Side-chain substitutions in a minibinder against a Streptomyces alcohol dehydrogenase-like protein

The binder covers a broad, largely nonpolar surface on a Streptomyces protein containing an alcohol dehydrogenase-like C-terminal domain. This surface spans several helices, exposed stretches of backbone and loops bearing polar and basic side chains. The binder has 80 residues, with a helix, four strands and a tail. All structures and binding outcomes described here are computed, and none has been measured.

Target sequence: MVAVAATGTWQEQVCVPSTSVIPVEPGVSPEAACQLTVNPFTAHLLMRDIALDPGDTLLLTAGASAVSRMVIHLASKRGLRCLPVVRRRGQARALARLGAQPLTVSSADALAEAVRGTPGHGQVGMVLDAVGGALGDAALRCLRPAGRFISYGMLSGHPLSIHPDDLVFRQVSVQGFWLPARMEHLGEKELSSLTREVQDAVVCGLPGLEVAERHDLTDFGCALDRAMRPGRDGKVVLTG

Starting binder sequence: SEEEKALKLLEKIEELLEKYFPGEKNIKIQPFPVPLLFNNKIAWLFVISFGGLSIYVFLFEDDRLVVIDYEPWFFDDDDN

Computed backbone of the complex, before any changes:
């Protein structure tokens, strides 16, 4: 159990040897700074891994997530068409305001038809999947020939089931993304460039970092309960 | 020391998570590999995650900031 590592074995996980630091610019709030290097780094690195032309289509499972909203914001600047998948119409309206074309579906089985109903249905060049399971499988099958599938989360808790036909005859490729592993290959110049790019985006209003509630650290249980309630428009922050 | 304060906070959070999610085996805690320089002070970030829950623990000197985010996905046959 990783949590058991908090008593002795966490010392190895806590003591990270590093000769460099990530400088945080003065315009970044503490609440943004604590999130800066997880979801925003993920979104920007995913965007660096995208090899799509303007007008091409990007399909996003977990379409309302913080990472997805950041990707939509960034992808729109590159002229990409974004199809974020959501379960509820209210989520769809918020994503449309970001410039995306959200797909509201009630099941994985409905995804293919929803995609076919869009102007870019034959041009899905890449899938960014944080869900896995039946939805991930359905999204992979929406790719054009030679399309690319990036798995970066498994929110459903279920594995992907990939037909060899998609790999062999349609030449779809599947690869993983894991932030620590992706960062391992960044040189100092690349890390500095990424850090500046991300912080500039945050200062200029990168979505997905909103705070809905603030609590004292002694109220952790209450804050946790509030964070897990449906319909929350932002994160829950504690200070102590 | 700062290291002692950081470990105590993380132990307290682990204890609270055990209370709210008894028996959960998939809790992962990972230090972010590079520290941050915030307000001319070294800051450490730890990420705790499981089941759509993300908890960011931001530690610098005497200040502590915790951010909780929850982004579950219930779409498969168990969606209800």
């Amino acid at each position: 159990m990783v949590a058991v590592a908090a008593t002795g074995t966490w010392q190895e996980q806590v003591c990270v040897p590093s000769t460099s630091v990530i400088p945080v610019e003065p315009g970044v709030s503490p609440e943004a700074a604590c999130q800066l290097t997880v979801n925003p780094f993920t979104a920007h690195l995913l965007m660096r891994d995208i090899a799509l032309d303007p007008g091409d289509t990007l399909l996003l499972t977990a379409g309302a997530s913080a990472v997805s909203r950041m990707v939509i914001h960034l992808a729109s600047k590159r002229g990409l068409r974004c199809l974020p998948v959501v379960r509820r119409r209210g989520q769809a309206r918020a994503l449309a305001r970001l410039g995306a074309q959200p797909l509201t579906v009630s099941s994985a089985d409905a995804l293919a038809e929803a995609v076919r109903g869009t102007p870019g249905h034959g041009q899905v060049g890449m899938v960014l999947d944080a869900v896995g399971g039946a939805l991930g499988d359905a999204a992979l099958r929406c790719l054009r020939p030679a399309g690319r599938f990036i798995s970066y989360g498994m929110l459903s808790g279920h594995p992907l089931s990939i037909h060899p036909d998609d790999l062999v005859f349609r030449q779809v490729s599947v690869q993983g993304f894991w932030l620590p592993a992706r960062m391992e290959h960044l040189g100092e110049k690349e890390l500095s460039s990424l850090t500046r790019e991300v912080q500039d985006a945050v200062v200029c209003g990168l979505p997905g970092l909103e705070v809905a509630e603030r609590h004292d650290l002694t109220d952790f249980g209450c804050a946790l309960d509030r964070a897990m309630r449906p319909g929350r428009d932002g994160k829950v922050v504690l200070t102590g | 020391s700062e290291e002692e304060k950081a470990l105590k906070l993380l132990e307290k959070i682990e204890e609270l998570l055990e209370k709210y999610f008894p028996g959960e085996k998939n809790i992962k805690i990972q230090p972010f590999p590079v520290p941050l320089l915030f307000n001319n002070k070294i800051a450490w970030l730890f990420v705790i995650s499981f089941g759509g829950l993300s908890i960011y623990v931001f530690l610098f000197e005497d200040d502590r900031l915790v951010v909780i985010d929850y982004e579950p996905w219930f779409f498969d046959d168990d969606d209800n």

Each candidate is built on and compared with the baseline, the best design up to that point. Substitutions always refer to the binder.

The first candidate combines L16E and F74D, and predicted affinity increases. Glu16, in the binder's helix, lies against target Phe220 just as the leucine did. In the tail, Phe74 made a backbone hydrogen bond to target Arg87, which Asp74 only grazes. Replacing an aromatic ring with a carboxylate may suit this basic neighborhood, although the contacts do not establish the cause. Both substitutions enter the baseline.

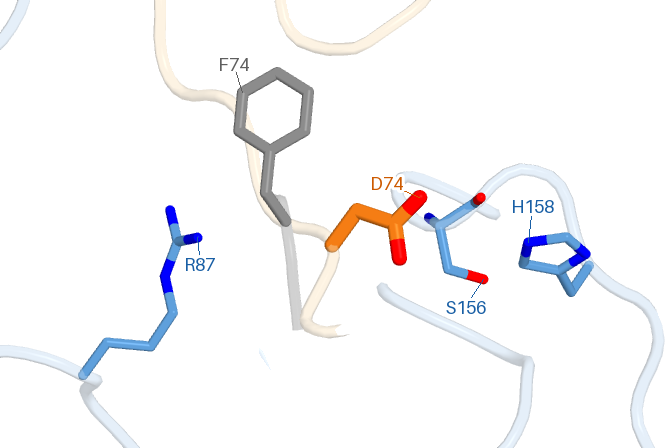
F74D near target Arg87, Ser156 and His158, with the old side chain in gray, the new one in orange and target residues in blue. Dashes in these pictures mark polar contacts in a single prediction; the description keeps to bonds found in a majority of the models.

F32S, I68E and P72E together rank far lower, and the complex can no longer be modelled with confidence. Binder Phe32 had covered target Thr37 and Met183, while Pro72 had no regular partner. Ile68, on the fourth strand, had sat among target Phe220, Ala223, Leu224, Ala227 and Leu238. Burying a charge in that hydrophobic pocket is a likely cause, though not an isolated one.

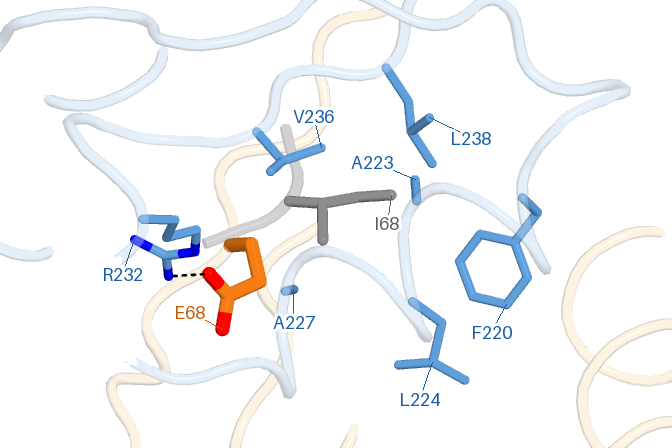
I68E with target Phe220, Ala223, Leu224, Ala227 and Leu238.

The calculation strongly disfavors L7A with E71D. Binder residue 7 trades contact with target Val4 for Trp10. The shorter Asp71 still reaches target Ser65, but loses the glutamate's hydrogen bond to the Ala66 backbone and its salt bridge with Arg69. Either shortened side chain could contribute to the decline.

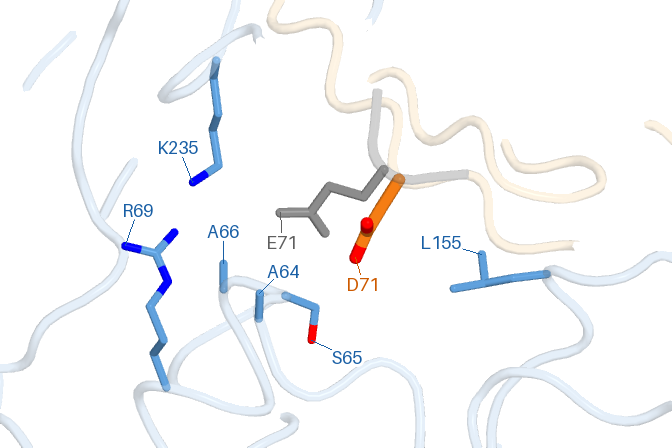
E71D with target Ser65, Ala66 and Arg69.

K12E, I29F and L65F leave predicted affinity essentially unchanged and are not retained. Glu12 gives up the lysine's hydrogen bonds to the backbone of target Leu217 and Thr218, and binder residue 29 has no lasting contact in either form. Phe65 keeps target Pro30 but exchanges Cys34 and Val237 for Thr239, suggesting that this position accepts varied side chains.

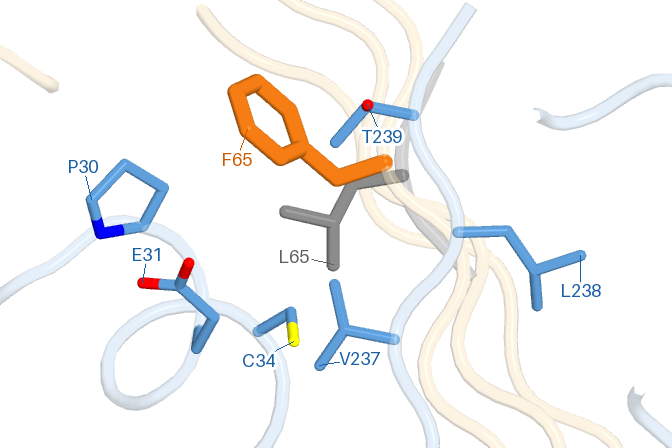
L65F with target Pro30, Cys34, Val237 and Thr239.

With K28L and S54Q, the ranking again stays about level. Neither lysine nor leucine at binder position 28 engages the target consistently, and Gln54 only brushes target Val38 and Asn39 where serine had no partner. Such peripheral changes appear to offer little, and the baseline stands.

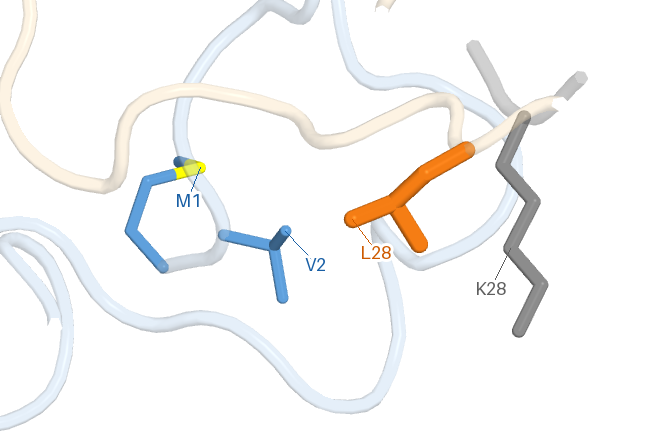
K28L near target Met1 and Val2.

F32Y, L65T and W73N are predicted to improve binding. Tyr32 preserves the ring's contacts with target Thr37 and Met183 and adds a hydrogen bond to the Thr37 backbone, as its hydroxyl group would allow. Thr65 leaves target Cys34 and Val237 to lie beside Pro30 and Glu31, a plausible setting for a small polar residue. Asn73 keeps target Leu155 but relinquishes the tryptophan's contacts with Val131 and Leu135. The credit cannot be divided, and all three substitutions join the baseline.

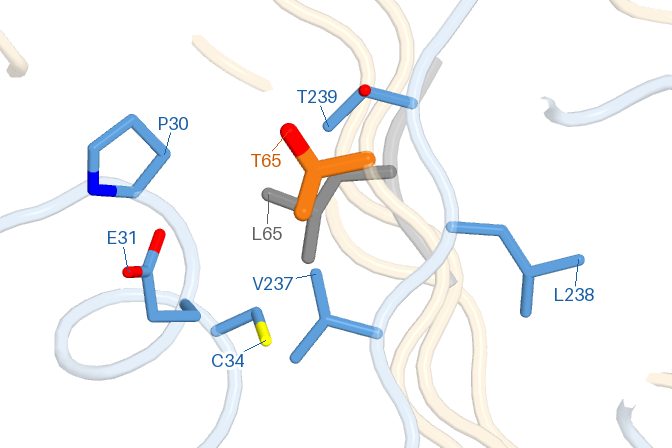
L65T with target Pro30, Glu31, Cys34 and Val237.

Predicted affinity decreases with F46M and E71R. Binder Phe46 had rested against target Trp10, whereas methionine only skims Val2. Arg71 loses the glutamate's contacts with target Ser65 and Ala66 and brings a positive charge close to Arg69. Repulsion and lost aromatic contact may both matter, and the binder settles in a different position.

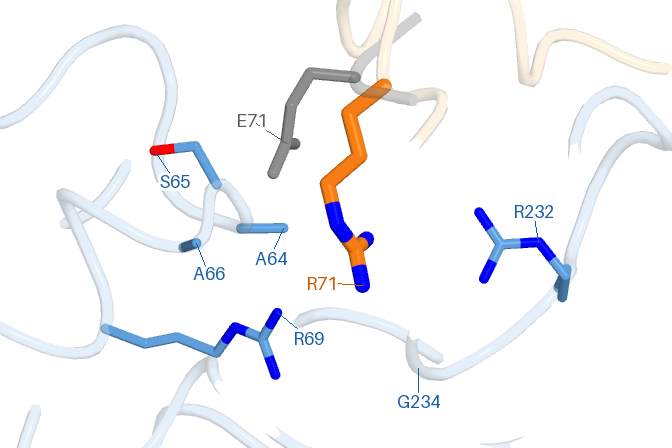
E71R with target Ser65, Ala66 and Arg69.

The candidate carrying I27G, L45N and V67A ranks much lower. Gly27 makes slight contact with target Trp10, where isoleucine had no regular partner. Asn45 replaces nonpolar contact with target Cys34 by hydrogen bonds to its backbone and to Thr37. Ala67 only grazes target Cys34, Gln35 and Lys235, which valine had met closely. The binder moves, suggesting that the new hydrogen bonds do not compensate for lost hydrophobic bulk.

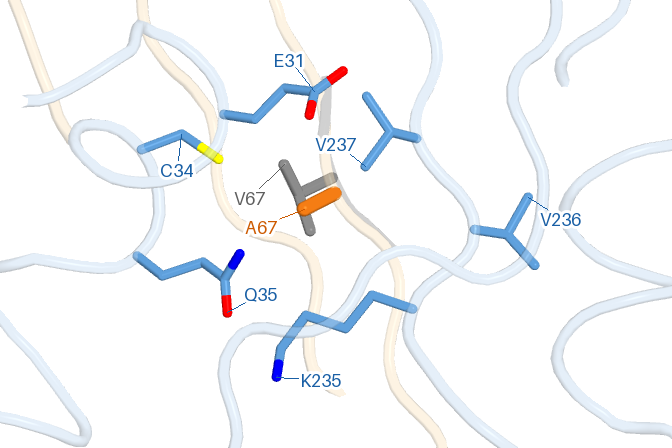
V67A with target Glu31, Cys34, Gln35 and Lys235.

K12T with L36M is predicted to impair binding. Thr12 loses the lysine's faint contact with target Leu217 and Thr218, while Met36 meets target Ile22 and Val24 as leucine did. Binder Glu3 also parts from target Trp10, but these small differences do not clearly explain the result.

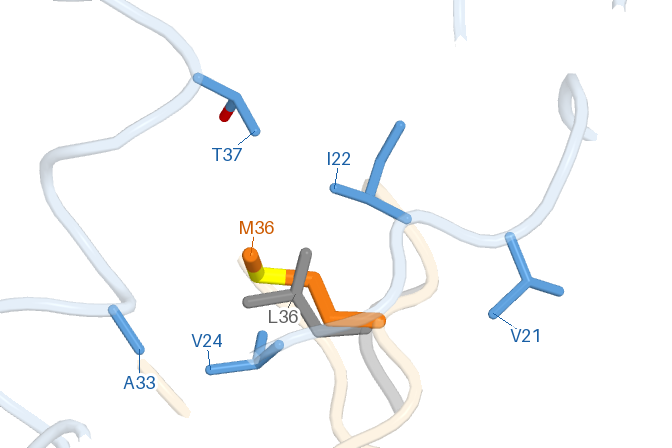
L36M with target Val21, Ile22 and Val24.

Q30I, P33K and F60K are heavily disfavored by the calculation. Ile30, at a previously unengaged position, reaches target Trp178 and Pro180. Lys33 forms backbone hydrogen bonds with target Ser20 and Ile22, where proline had lightly touched Met1 and Pro17. Binder residue 60 has no persistent target contact before or after. The new contacts come with a displaced binder and loss of its Tyr32 hydrogen bond, perhaps because the proline helped shape the loop.

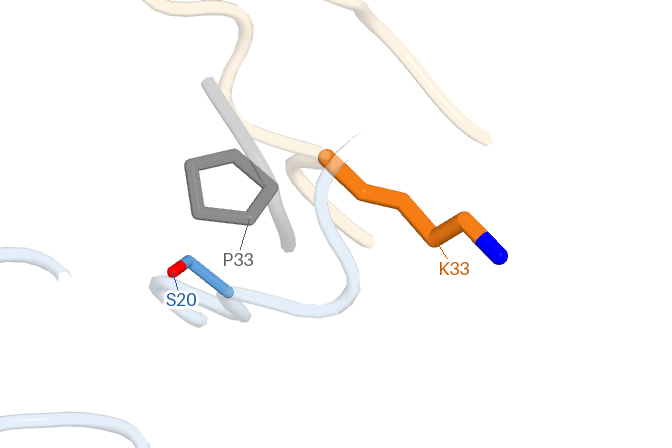
P33K near target Ser20, with the old binder laid onto the new pose.

E71I with D79N has no appreciable effect on predicted binding and is not carried forward. Ile71 stays against target Ser65 without bonding to the Ala66 backbone, and binder residue 79 remains unengaged. Binder Asn73 gains a hydrogen bond to the backbone of target Leu155. The glutamate's own hydrogen bond thus seems dispensable, and its loss alone is unlikely to explain the decline of the E71D candidate.

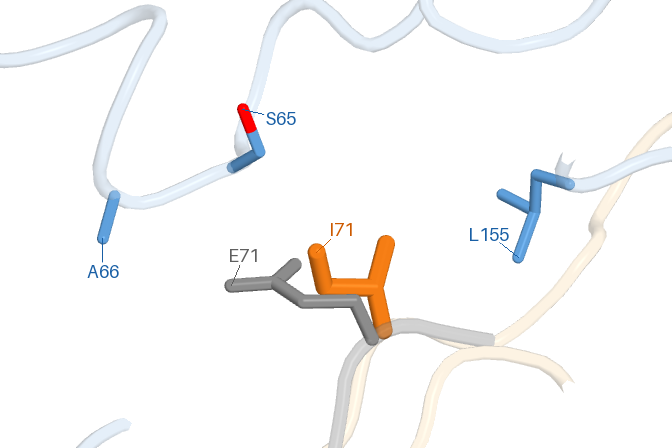
E71I with target Ser65, Ala66 and Leu155.

For L37I and Y56D, predicted affinity decreases. Ile37 preserves the leucine's contact with target Val21 and its backbone hydrogen bonds with Ile22 and Val24. Binder Tyr56 had spanned target Cys34, Gln35 and Val38, but aspartate reaches only Cys34. Replacing a broad ring with a short, charged group is therefore the more evident liability.

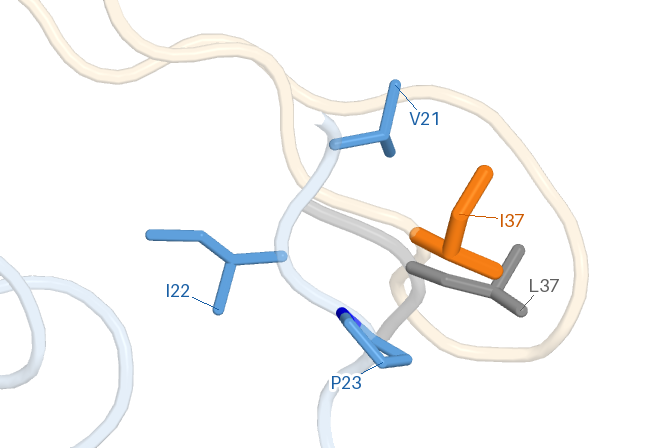
L37I with target Val21, Ile22 and Pro23.

L17E and D79S rank far below the baseline. Binder Leu17 had lain against target Leu224, a contact that glutamate does not maintain, and binder Ile55 also loses target Phe220. Since residue 79 of the binder has no stable partner in either form and tolerated asparagine, the charge on the helix's hydrophobic face is the likelier cause.

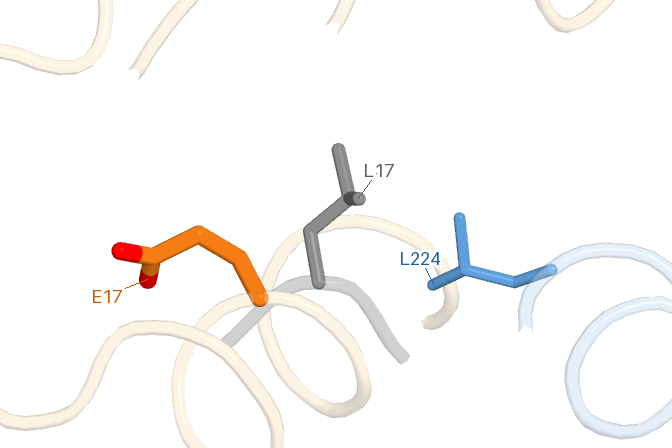
L17E beside target Leu224.

E16P, V34H and L36K sharply reduce predicted affinity. Pro16 touches target Gly221 as well as Phe220, but proline tends to disrupt a helix. His34 abandons the valine's partners, target Ser20, Val21 and Ile22, for Met183 and Leu191, while Lys36 loses Ile22 and Val24. The binder is repositioned, and its Pro35 and Leu37 lose their backbone hydrogen bonds to target Ile22. This suggests that nonpolar side chains help hold that pairing in register.

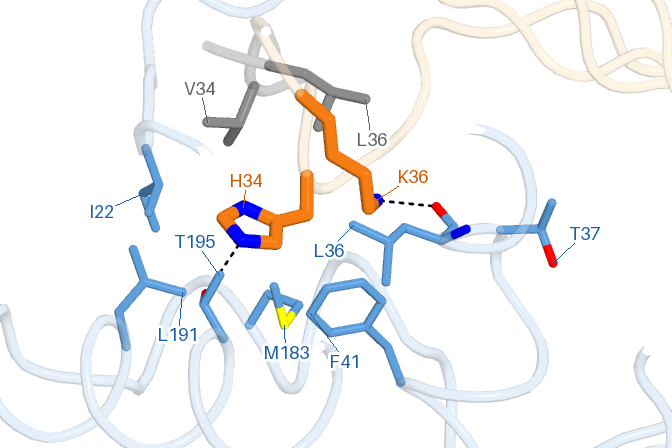
V34H and L36K with target Ile22, Thr37, Met183 and Leu191, with the old binder laid onto the new pose.

L10N, F21I and E71A are predicted to impair binding severely. Binder residue 10 lacks a consistent target contact either way, although asparagine could weaken the helix. Ile21 loses the phenylalanine's contact with target Met228, and Ala71 leaves target Ser65 and Ala66 for a glancing contact with Leu155. The binder changes position and its Tyr32 separates from target Thr37, with no single substitution clearly responsible.

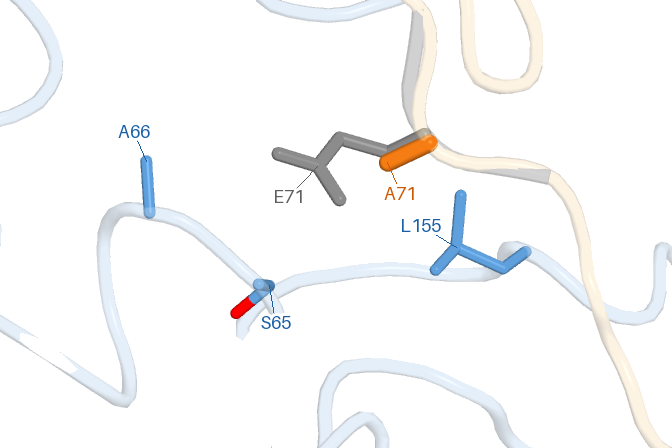
E71A with target Ser65, Ala66 and Leu155.

The best design overall is the sixth candidate, which carries L16E, F32Y, L65T, W73N and F74D. It ranks far higher than the starting binder, and its interface is predicted with confidence.

Final binder sequence: SEEEKALKLLEKIEEELEKYFPGEKNIKIQPYPVPLLFNNKIAWLFVISFGGLSIYVFLFEDDRTVVIDYEPNDFDDDDN

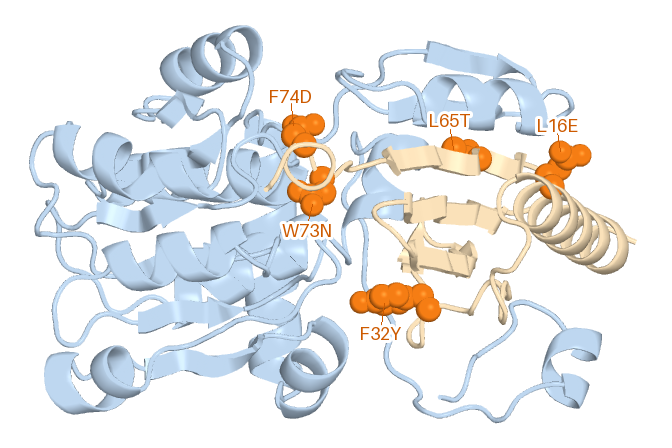
The whole final complex, with the target in pale blue, the binder in pale orange and side chains that differ from the start as orange spheres.

The predictions favor a binder that keeps hydrophobic cover over the target helix bearing Phe220, Leu224 and Met228, supplied here by Ile13, Leu17, Tyr20, Phe21 and Ile68. They also favor backbone pairing at two sites, from binder Pro35 and Leu37 to target Ile22 and Val24, and from binder Val66 and Ile68 to target Leu238 and Val236. Branched nonpolar residues at binder positions 34 and 36 support the first pairing, while Leu45, Tyr56 and Val67 cover target Cys34. At binder position 32, an aromatic ring able to donate a hydrogen bond appears to suit target Thr37.

Polar side chains are accommodated at binder positions 16, 65, 73 and 74. In the final model, Asp74 forms a salt bridge with target Arg88 and a hydrogen bond with Gln91, while binder Phe75 supplies nonpolar contact beside it. Position 71 of the binder accepts glutamate or isoleucine, whereas aspartate, alanine and arginine each appear in disfavored candidates. Because substitutions come in groups, these assignments remain inferences. On that basis, the predictions argue against charges at binder positions 17, 36, 56 and 68, smaller side chains at 21, 32 and 67, and proline in the middle of the helix.